A nanobody against a bacterial lipolytic protein

The target was a putative bacterial lipolytic protein of the G-D-S-L family, possibly a single domain of it. The site lay on its surface, where helices meet neighbouring loops, and the binder was a 121-residue nanobody. All structures were models, and each change's effect on binding was assessed by computation rather than measurement.

Target sequence: MGQDYAYILAAKLGAEHAELGLTFLNRGISGDRVPLLAARWQADTLAIKPNVLSILVGINDTLFGDLKGETTEQYEQGFDQLLAQTLAALPNLKIVLGQPFLLPVGKHRATYAAEFAELKKRQAAVQRLATKYHLPLVRYQDAFDAACQKAPADYWTWDGVHPTYAGHWLMMQTWLETVSSFWPKG

Starting nanobody: QVQLQESGGGLVQAGGSLRLSCAASGRTSDIIIMGWFRQAPGTEREFVAAIVREDGNTYYADSVKGRFTISIDKAKNTVYLQMNSLKPEDTAVYYCAARLRRRGFISGYYWGQGTQVTVSS

Predicted starting complex, target first:
């Protein structure tokens, strides 16, 4: 679920900025959808009081949410609620949103057109939320699409959803480029 | 820059009501969320209520739900906190707060100077 790129980020930032005493927590759970995040939000986020919170969610909402009757509108409304309450309650918080992504690999190869059409609706929802709250958006789908010009999709993801080691490095780089403005210049 | 000016604090008996106001001036078009925090002596400043400027959605701390109502007058860039059924534990300095769109590494969260609310039993 991005565990390896979060690990790479922690190693790189922790080593490069040892003087800051950074603490890194990964609260991601395999299969997360927005309603599952909401159910545990107090313990996993609000009680922790993070300075920087990175959220990547939407592929499981896309692939499994329709089986639960969960629409894109419900995804956007639930996510909006989490963002608003968190930004209101934590005055020092910076939130980073991630673009959910899917590549045509393995079982997703045959169903890609239909699955990606649904995913694009949630990608648009995340873009609207990033605009509404003026949050940086890490464009993972765009980064993977560009990377696929250099190598096939299965070089970057094992199954279209879970990155390879190279895919994790790409995600880490894309995240860092997106949040470069978090650091003082000069 | 945004400047926030609170008003409406004072002394009130338990069970009473009070209405706080907070007028924002300066770059008010940058405001995305306005709200209230409070701080009693010997405690950390705690969240009370907030309103999202764009859609008017409101959020409250559990301790005030059903008793306090936040509202906004966008034309005046003023947020209000209607406090009903006041209890002695609501006694605190109430701070208006505004979250602005982020501008690089500079904090986009601004505070008023605070207004005292004292609830006597």
């Amino acid at each position: 679920m991005g565990q390896d790129y979060a690990y790479i980020l922690a190693a790189k930032l922790g080593a490069e900025h040892a003087e800051l005493g950074l603490t890194f927590l990964n609260r991601g759970i395999s299969g997360d959808r927005v309603p599952l995040l909401a159910a545990r939000w107090q313990a996993d986020t609000l009680a922790i009081k993070p300075n920087v919170l990175s959220i990547l969610v939407g592929i499981n909402d896309t692939l499994f949410g329709d089986l639960k009757g969960e629409t894109t509108e419900q995804y956007e409304q639930g996510f909006d609620q989490l963002l608003a309450q968190t930004l209101a309650a934590l005055p020092n918080l910076k939130i980073v949103l991630g673009q959910p992504f899917l590549l045509p690999v393995g079982k997703h190869r045959a169903t890609y057109a239909a699955e990606f059409a649904e995913l694009k609706k949630r990608q648009a929802a995340v873009q609207r939320l990033a605009t509404k709250y003026h949050l940086p958006l890490v464009r993972y789908q765009d980064a993977f699409d560009a990377a696929c010009q250099k190598a096939p999709a299965d070089y970057w993801t094992w199954d279209g959803v879970h990155p390879t080691y190279a895919g994790h490095w790409l995600m880490m780089q894309t995240w860092l480029e997106t949040v470069s403005s978090f650091w003082p210049k000069g | 820059q945004v400047q926030l000016q609170e008003s409406g604090g004072g002394l009130v008996q338990a069970g009473g009501s009070l209405r706080l106001s907070c007028a924002a001036s300066g770059r008010t078009s940058d405001i995305i969320i306005m709200g209230w925090f409070r701080q009693a002596p010997g405690t950390e400043r705690e969240f009370v209520a907030a309103i999202v400027r764009e859609d008017g959605n409101t959020y409250y701390a559990d301790s005030v739900k059903g008793r306090f109502t936040i509202s906004i007058d966008k034309a005046k860039n003023t947020v209000y906190l209607q406090m009903n059924s006041l209890k002695p534990e609501d006694t605190a300095v109430y701070y208006c707060a505004a979250r602005l769109r982020r501008r690089g590494f500079i904090s986009g969260y601004y505070w008023g100077q605070g207004t005292q609310v004292t609830v006597s039993s």

Residues are numbered sequentially along each chain, not by an antibody scheme. Replacements always refer to the nanobody, and the residues they contact belong to the target. Each trial was made from, and compared with, the best design so far, called the reference.

Trial 1 introduced Glu54Trp+Asp55Trp+Arg101Trp. In CDR2, Glu54 lay against Lys132, and Asp55 formed a salt bridge with it despite the nearby like charge of Asp80; Arg101 in CDR3 touched His134. The combination was expected to reduce affinity sharply. No reliable pose emerged, perhaps because bulky rings had displaced both acids beside the target's lysine.

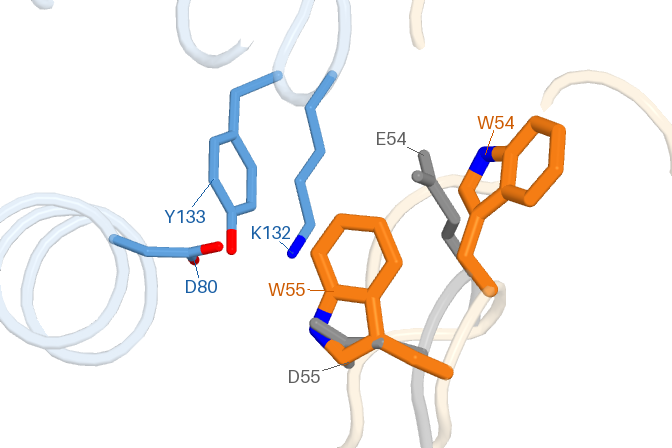
Asp55Trp and Glu54Trp, overlaid on the earlier pose, near target Asp80, Lys132 and Tyr133, with old side chains gray, new ones orange and target residues blue. Only one of the repeated predictions is pictured each time, with dashes for its possible hydrogen bonds; a bond that most other predictions lack is treated as absent in the text.

Trial 2, Arg102Pro, removed a CDR3 side chain that rested on Phe182. It was expected to enhance affinity and became the reference. Proline only grazed His134, so any benefit probably came from loop shape or shedding the arginine.

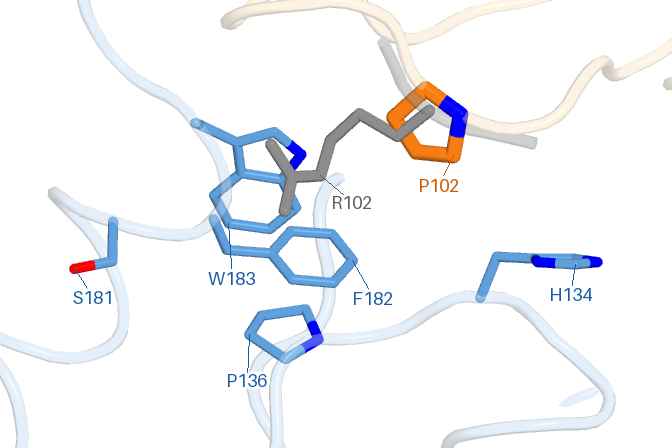
Arg102Pro near target His134, Pro136 and Phe182.

Trial 3 combined Ile32Asp+Arg99Thr+Ile106Tyr. Ile32 in CDR1 contacted Tyr133 and His134. In CDR3, Ile106 brushed Lys94, while Arg99 lay on Leu87 and hydrogen-bonded to the backbone of Leu87, Leu90, Pro91 and Leu93. A large reduction in affinity was expected, and the binder could not be placed confidently. Threonine is probably too short to reach those backbone oxygens.

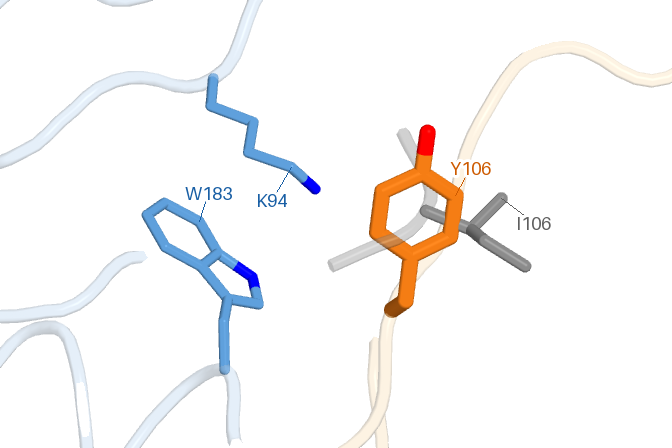
Ile106Tyr, overlaid on the earlier pose, near target Lys94 and Trp183.

In trial 4, Ile33Met+Tyr59Phe+Arg101Lys+Ile106Tyr altered all three CDRs. Ile33 had touched Leu87, Tyr59 had covered Gln81, Ala84 and Gln85, Arg101 had met His134, and Ile106 had skimmed Lys94. Expected to enhance affinity, this set became the reference. The flexible Met33 spread across Ala84, Leu87 and Ala88, while the other three kept their partners. The binder also gained hydrogen bonds from Asn57 to Gln81 and Ser107 to Lys94. Broader nonpolar contact may have helped, though no replacement could be credited alone.

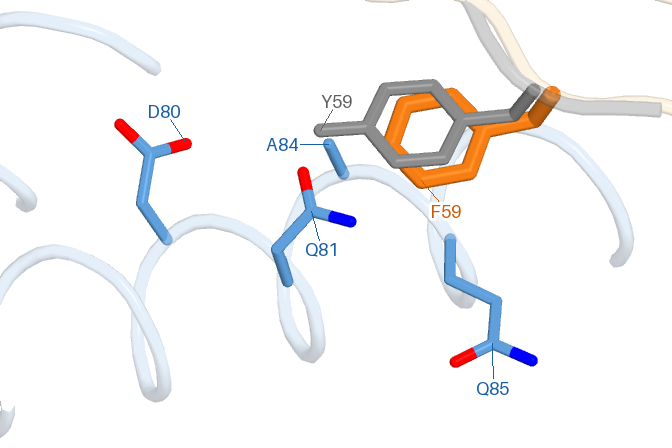
Tyr59Phe beside target Gln81, Ala84 and Gln85.

Trial 5 made Phe59Leu+Arg99Asn+Phe105Leu+Tyr106Asp. Phe59 covered Gln81, Ala84 and Gln85, and Arg99 held its backbone bonds. Phe105 now lay against Lys94 and bonded to it through its main chain, with Tyr106 barely in reach. Affinity was expected to fall steeply. The model found no dependable pose, plausibly because three rings and the arginine were lost together.

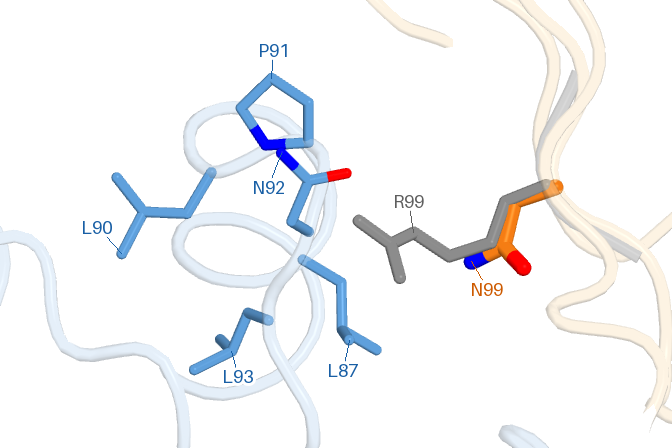
Arg99Asn, overlaid on the earlier pose, near target Leu87, Leu90, Pro91 and Leu93.

Glu54Gln+Arg99Ser+Lys101Tyr+Gly108Ala, in trial 6, affected Glu54 on Lys132, the backbone-bonding Arg99, Lys101 on His134 and Gly108 at the edge of Pro91 and Asn92. It was expected to reduce affinity greatly and gave no credible complex. Serine, too, seemed unable to stand in for arginine.

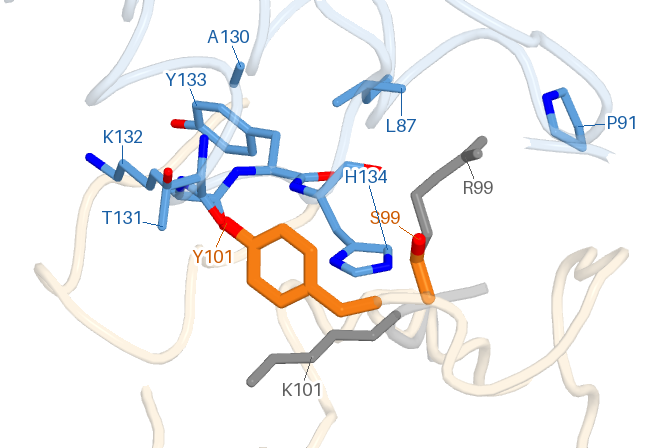
Arg99Ser and Lys101Tyr, overlaid on the earlier pose, near target Leu87, Pro91 and His134.

Trial 7 tested Asn57Ser+Phe59Leu+Phe105Ile+Ser107Arg. Asn57 bonded to Gln81, Phe59 lay along the same helix, and Phe105 and Ser107 engaged Lys94. The expected reduction in affinity was large. Leu59 retained only Ala84 and Gln85, and the other three had no stable contact. The shorter residues presumably fell short, and arginine would be a poor neighbour for lysine.

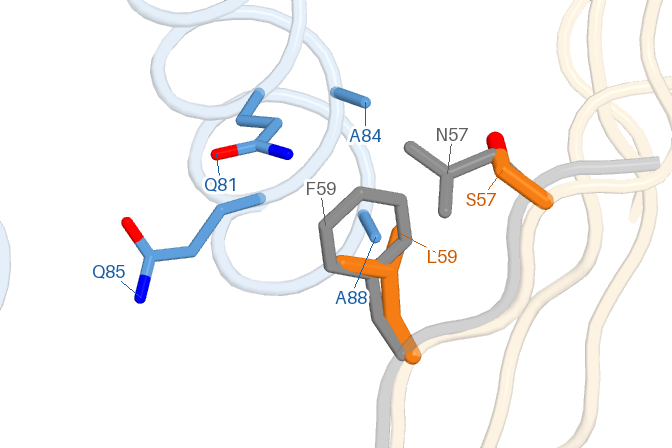
Phe59Leu and Asn57Ser near target Gln81, Ala84 and Gln85.

Trial 8, Tyr106Ile, replaced a ring that scarcely met Lys94. This was expected to reduce affinity. Isoleucine found no lasting partner, and the binder's Phe105, Ser107 and Tyr109 each lost a hydrogen bond, suggesting that tyrosine had supported this arrangement of CDR3.

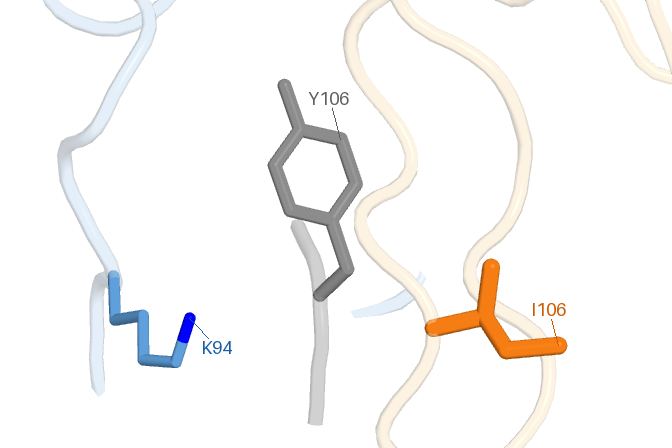
Tyr106Ile near target Lys94.

Trial 9 brought together Phe59Tyr+Pro102Gly+Tyr106Ile, where the old residues touched the Gln81–Gln85 stretch, His134 and, faintly, Lys94, respectively. The variant was expected to enhance affinity and became the reference. Tyr59 lay on Ala84 and Gln85, and Gly102 bonded through its backbone to His134. Ile106 now nestled against Leu87, Tyr133 and His134, adding a backbone-to-backbone bond with His134, while the binder's Phe105 moved from Lys94 to Leu135, Pro136 and Phe182. Glycine may have freed CDR3 to settle onto this largely nonpolar surface, which would explain why isoleucine fared differently than in trial 8.

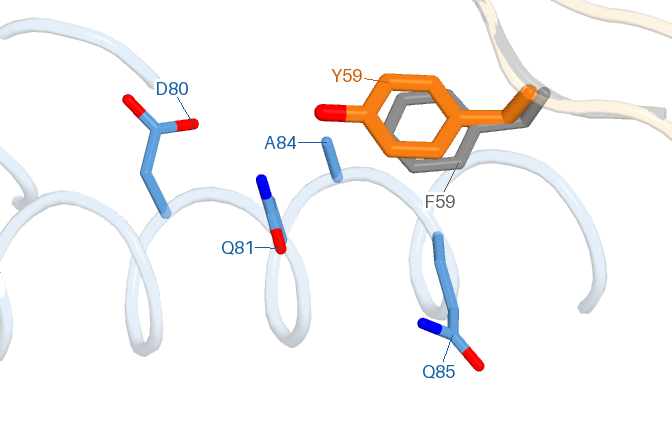
Phe59Tyr beside target Gln81, Ala84 and Gln85.

In trial 10, Tyr59Leu+Arg99Ser+Phe105Val changed the ring on Ala84 and Gln85, the arginine bonded to Leu87, Leu90 and Pro91, and the ring on Leu135, Pro136 and Phe182. Affinity was expected to drop substantially. No convincing pose remained, probably because three separate contact points had shrunk at once.

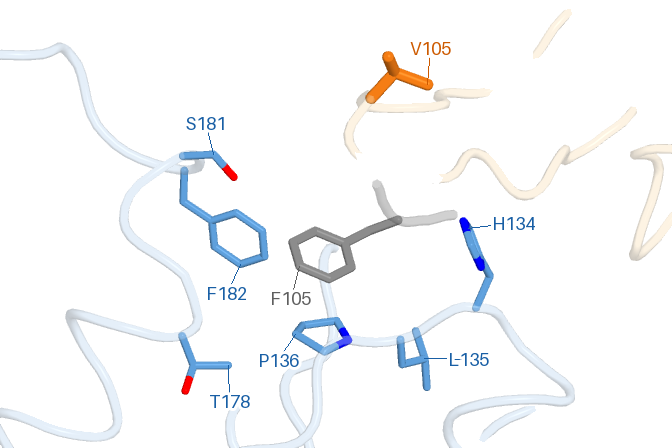
Phe105Val, overlaid on the earlier pose, near target Leu135, Pro136 and Phe182.

Trial 11 comprised Lys101Arg+Gly102Phe+Gly108Lys+Tyr109His. Lys101 and Gly102 engaged His134, Gly108 grazed Pro91, and Tyr109 contacted Ala88 and Pro91, bonding to the Ala88 backbone. These replacements were expected to reduce affinity severely. Arg101 and Phe102 still reached His134, but Lys108 had no steady partner, His109 kept only Pro91, and the binder's Ile106 lost His134. The loop had apparently loosened on both sides.

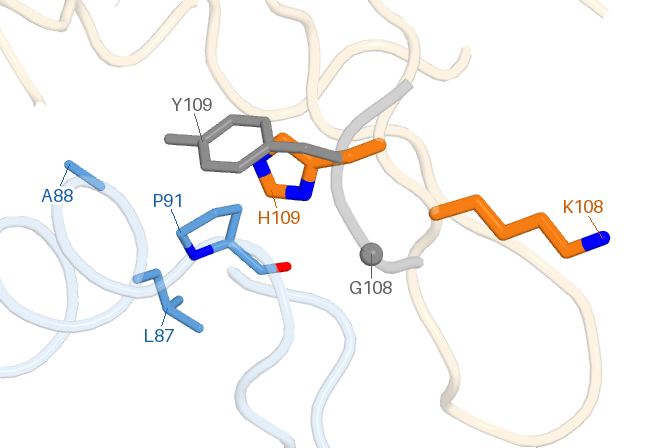
Tyr109His and Gly108Lys near target Leu87, Ala88 and Pro91.

Trial 12 made only Gly108Tyr, at the fringe of Pro91. Affinity was expected to stay about the same, and the reference was retained. The ring made no persistent contact, and gains and losses elsewhere seemed to cancel.

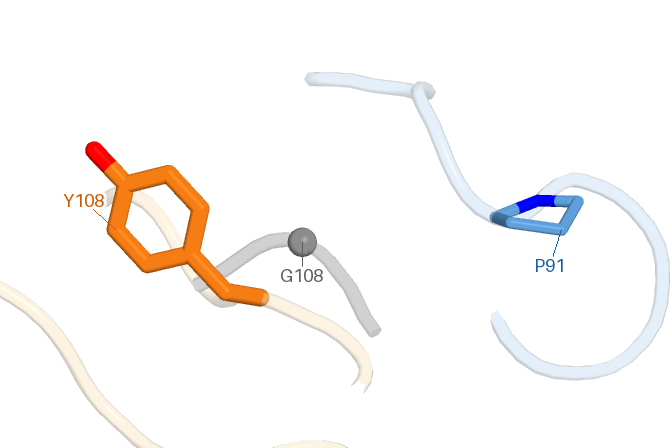
Gly108Tyr near target Pro91.

Tyr59Gly, in trial 13, removed the ring lying on Ala84 and Gln85 and was expected to reduce affinity. Glycine made no stable contact, and CDR3 lost some packing on His134 and Leu135. The ring probably helped seat the binder on the helix.

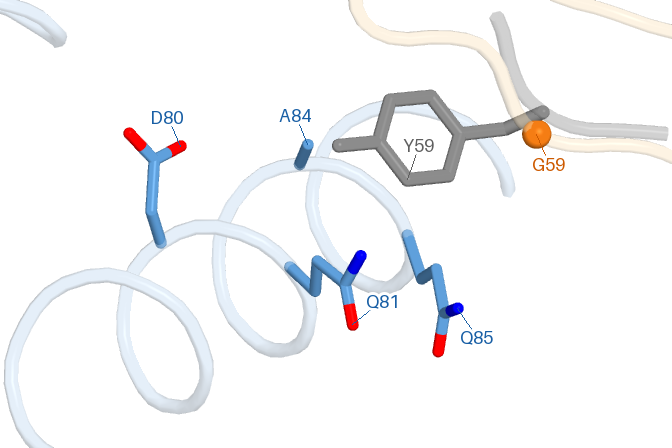
Tyr59Gly beside target Ala84 and Gln85.

Trial 14 introduced Asp55Ser+Lys101Arg+Gly102Leu+Ile106Tyr. Asp55 paired with Lys132, the other three engaged His134, and Ile106 also touched Leu87 and Tyr133. A major reduction in affinity was expected, with no trustworthy pose. Losing the salt bridge and crowding the rearranged loop were both possible causes.

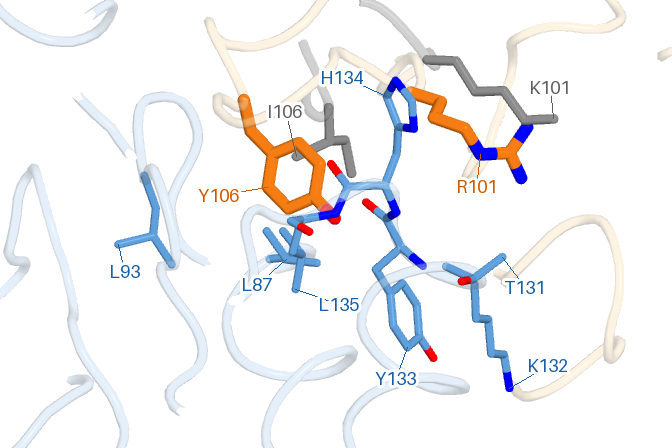
Ile106Tyr and Lys101Arg, overlaid on the earlier pose, near target Leu87, Tyr133 and His134.

Trial 15, Val52Ile+Gly102Asp+Tyr109Lys, involved Val52 of CDR2 on Tyr133, Gly102 on His134 and Tyr109 on Ala88 and Pro91. It was expected to reduce affinity strongly. Ile52 added Ala84, but Asp102 hardly reached His134, and Lys109 touched Pro91 and Asn92 without the bond to Ala88. The binder's Met33, Phe105 and Ile106 also lost contacts, suggesting a poorer overall fit.

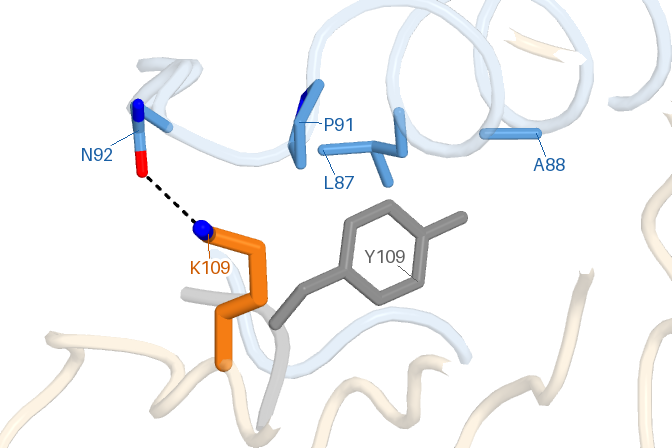
Tyr109Lys near target Ala88, Pro91 and Asn92.

Trial 16 combined Lys101Gly+Phe105Tyr+Ile106Val. Lys101 rested on His134, Phe105 on Leu135, Pro136 and Phe182, and Ile106 on Leu87, Tyr133 and His134. The set was expected to leave affinity essentially unchanged, so the reference stood. Gly101 only brushed His134, while Tyr105 preserved the ring's contacts and Val106 kept just the backbone bond. The side chains at 101 and 106 thus appeared to allow some trimming.

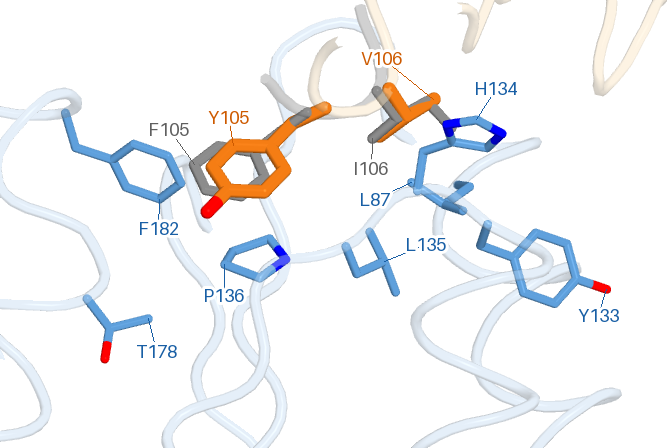
Phe105Tyr and Ile106Val near target His134, Leu135, Pro136 and Phe182.

In trial 17, Ile32Asn+Met33Ile+Arg99Lys+Gly102Glu replaced Ile32 on Tyr133, Met33 on Ala84, Leu87 and Ala88, the backbone-bonding Arg99, and Gly102 on His134. Affinity was expected to decline sharply. The pose shifted: Asn32 bonded to the Lys132 backbone, Ile33 met Leu87 and Tyr133, and Glu102 retained the His134 bond. Lys99 bonded only to Pro91, suggesting that positive charge could not substitute for arginine's broad array of hydrogen-bond donors.

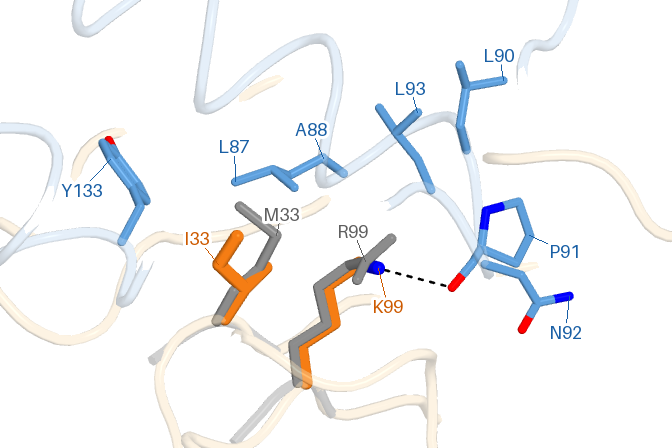
Arg99Lys and Met33Ile near target Leu87, Pro91 and Tyr133.

Trial 18 made Arg99Leu+Gly104Ala+Phe105Val+Gly108Arg. Arg99 held three backbone partners, Gly104 bonded to His134, Phe105 covered Leu135, Pro136 and Phe182, and Gly108 skirted Pro91. The variant was expected to reduce affinity heavily and yielded no reliable pose. Leucine's side chain cannot hydrogen-bond, and valine probably covered too little surface.

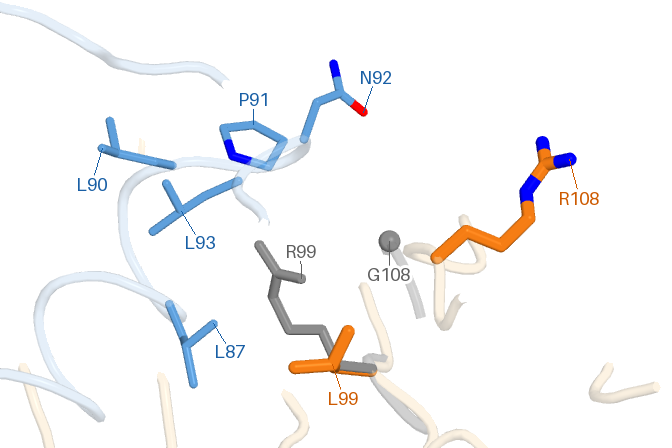
Arg99Leu and Gly108Arg, overlaid on the earlier pose, near target Leu87, Leu90 and Pro91.

The best design was that of trial 9, which differed from the start by Ile33Met+Arg101Lys+Arg102Gly. Its interface was modelled confidently, and it was expected to have much higher affinity than the starting nanobody.

Final nanobody: QVQLQESGGGLVQAGGSLRLSCAASGRTSDIIMMGWFRQAPGTEREFVAAIVREDGNTYYADSVKGRFTISIDKAKNTVYLQMNSLKPEDTAVYYCAARLKGRGFISGYYWGQGTQVTVSS

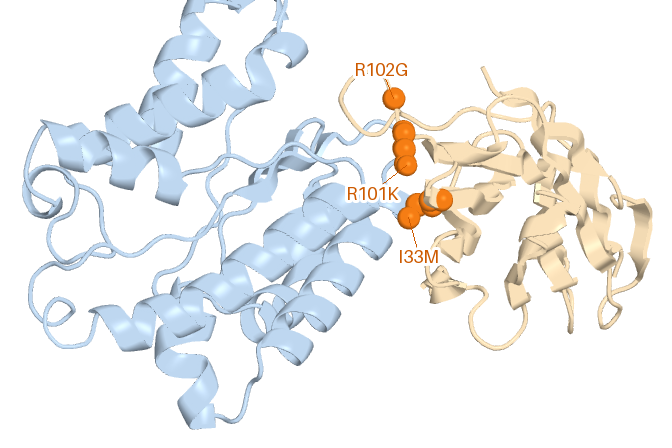
The final complex, with the target pale blue, the binder pale orange and side chains differing from the start as orange spheres.

The predictions favored arginine at binder position 99, bonding to the target backbone at Leu87, Leu90 and Pro91. Every variant lacking it fared far worse, although each carried other replacements. Along the target's Ala84–Pro91 stretch, they favored methionine at 33, an aromatic ring at 59 and tyrosine at 109, supported by framework Phe37, Phe47 and Trp111. Around target Tyr133–Pro136 and Phe182, they favored glycines at 102 and 104, phenylalanine or tyrosine at 105, and isoleucine or valine at 106 when paired with Gly102. Acids at 54 and 55 appeared to suit target Lys132, while 101 and 108 allowed some variation. The changes to avoid were replacing Arg99, removing the ring at 59 and, on evidence from combined replacements only, losing the rings at 105 and 109 or putting bulk or charge at 102.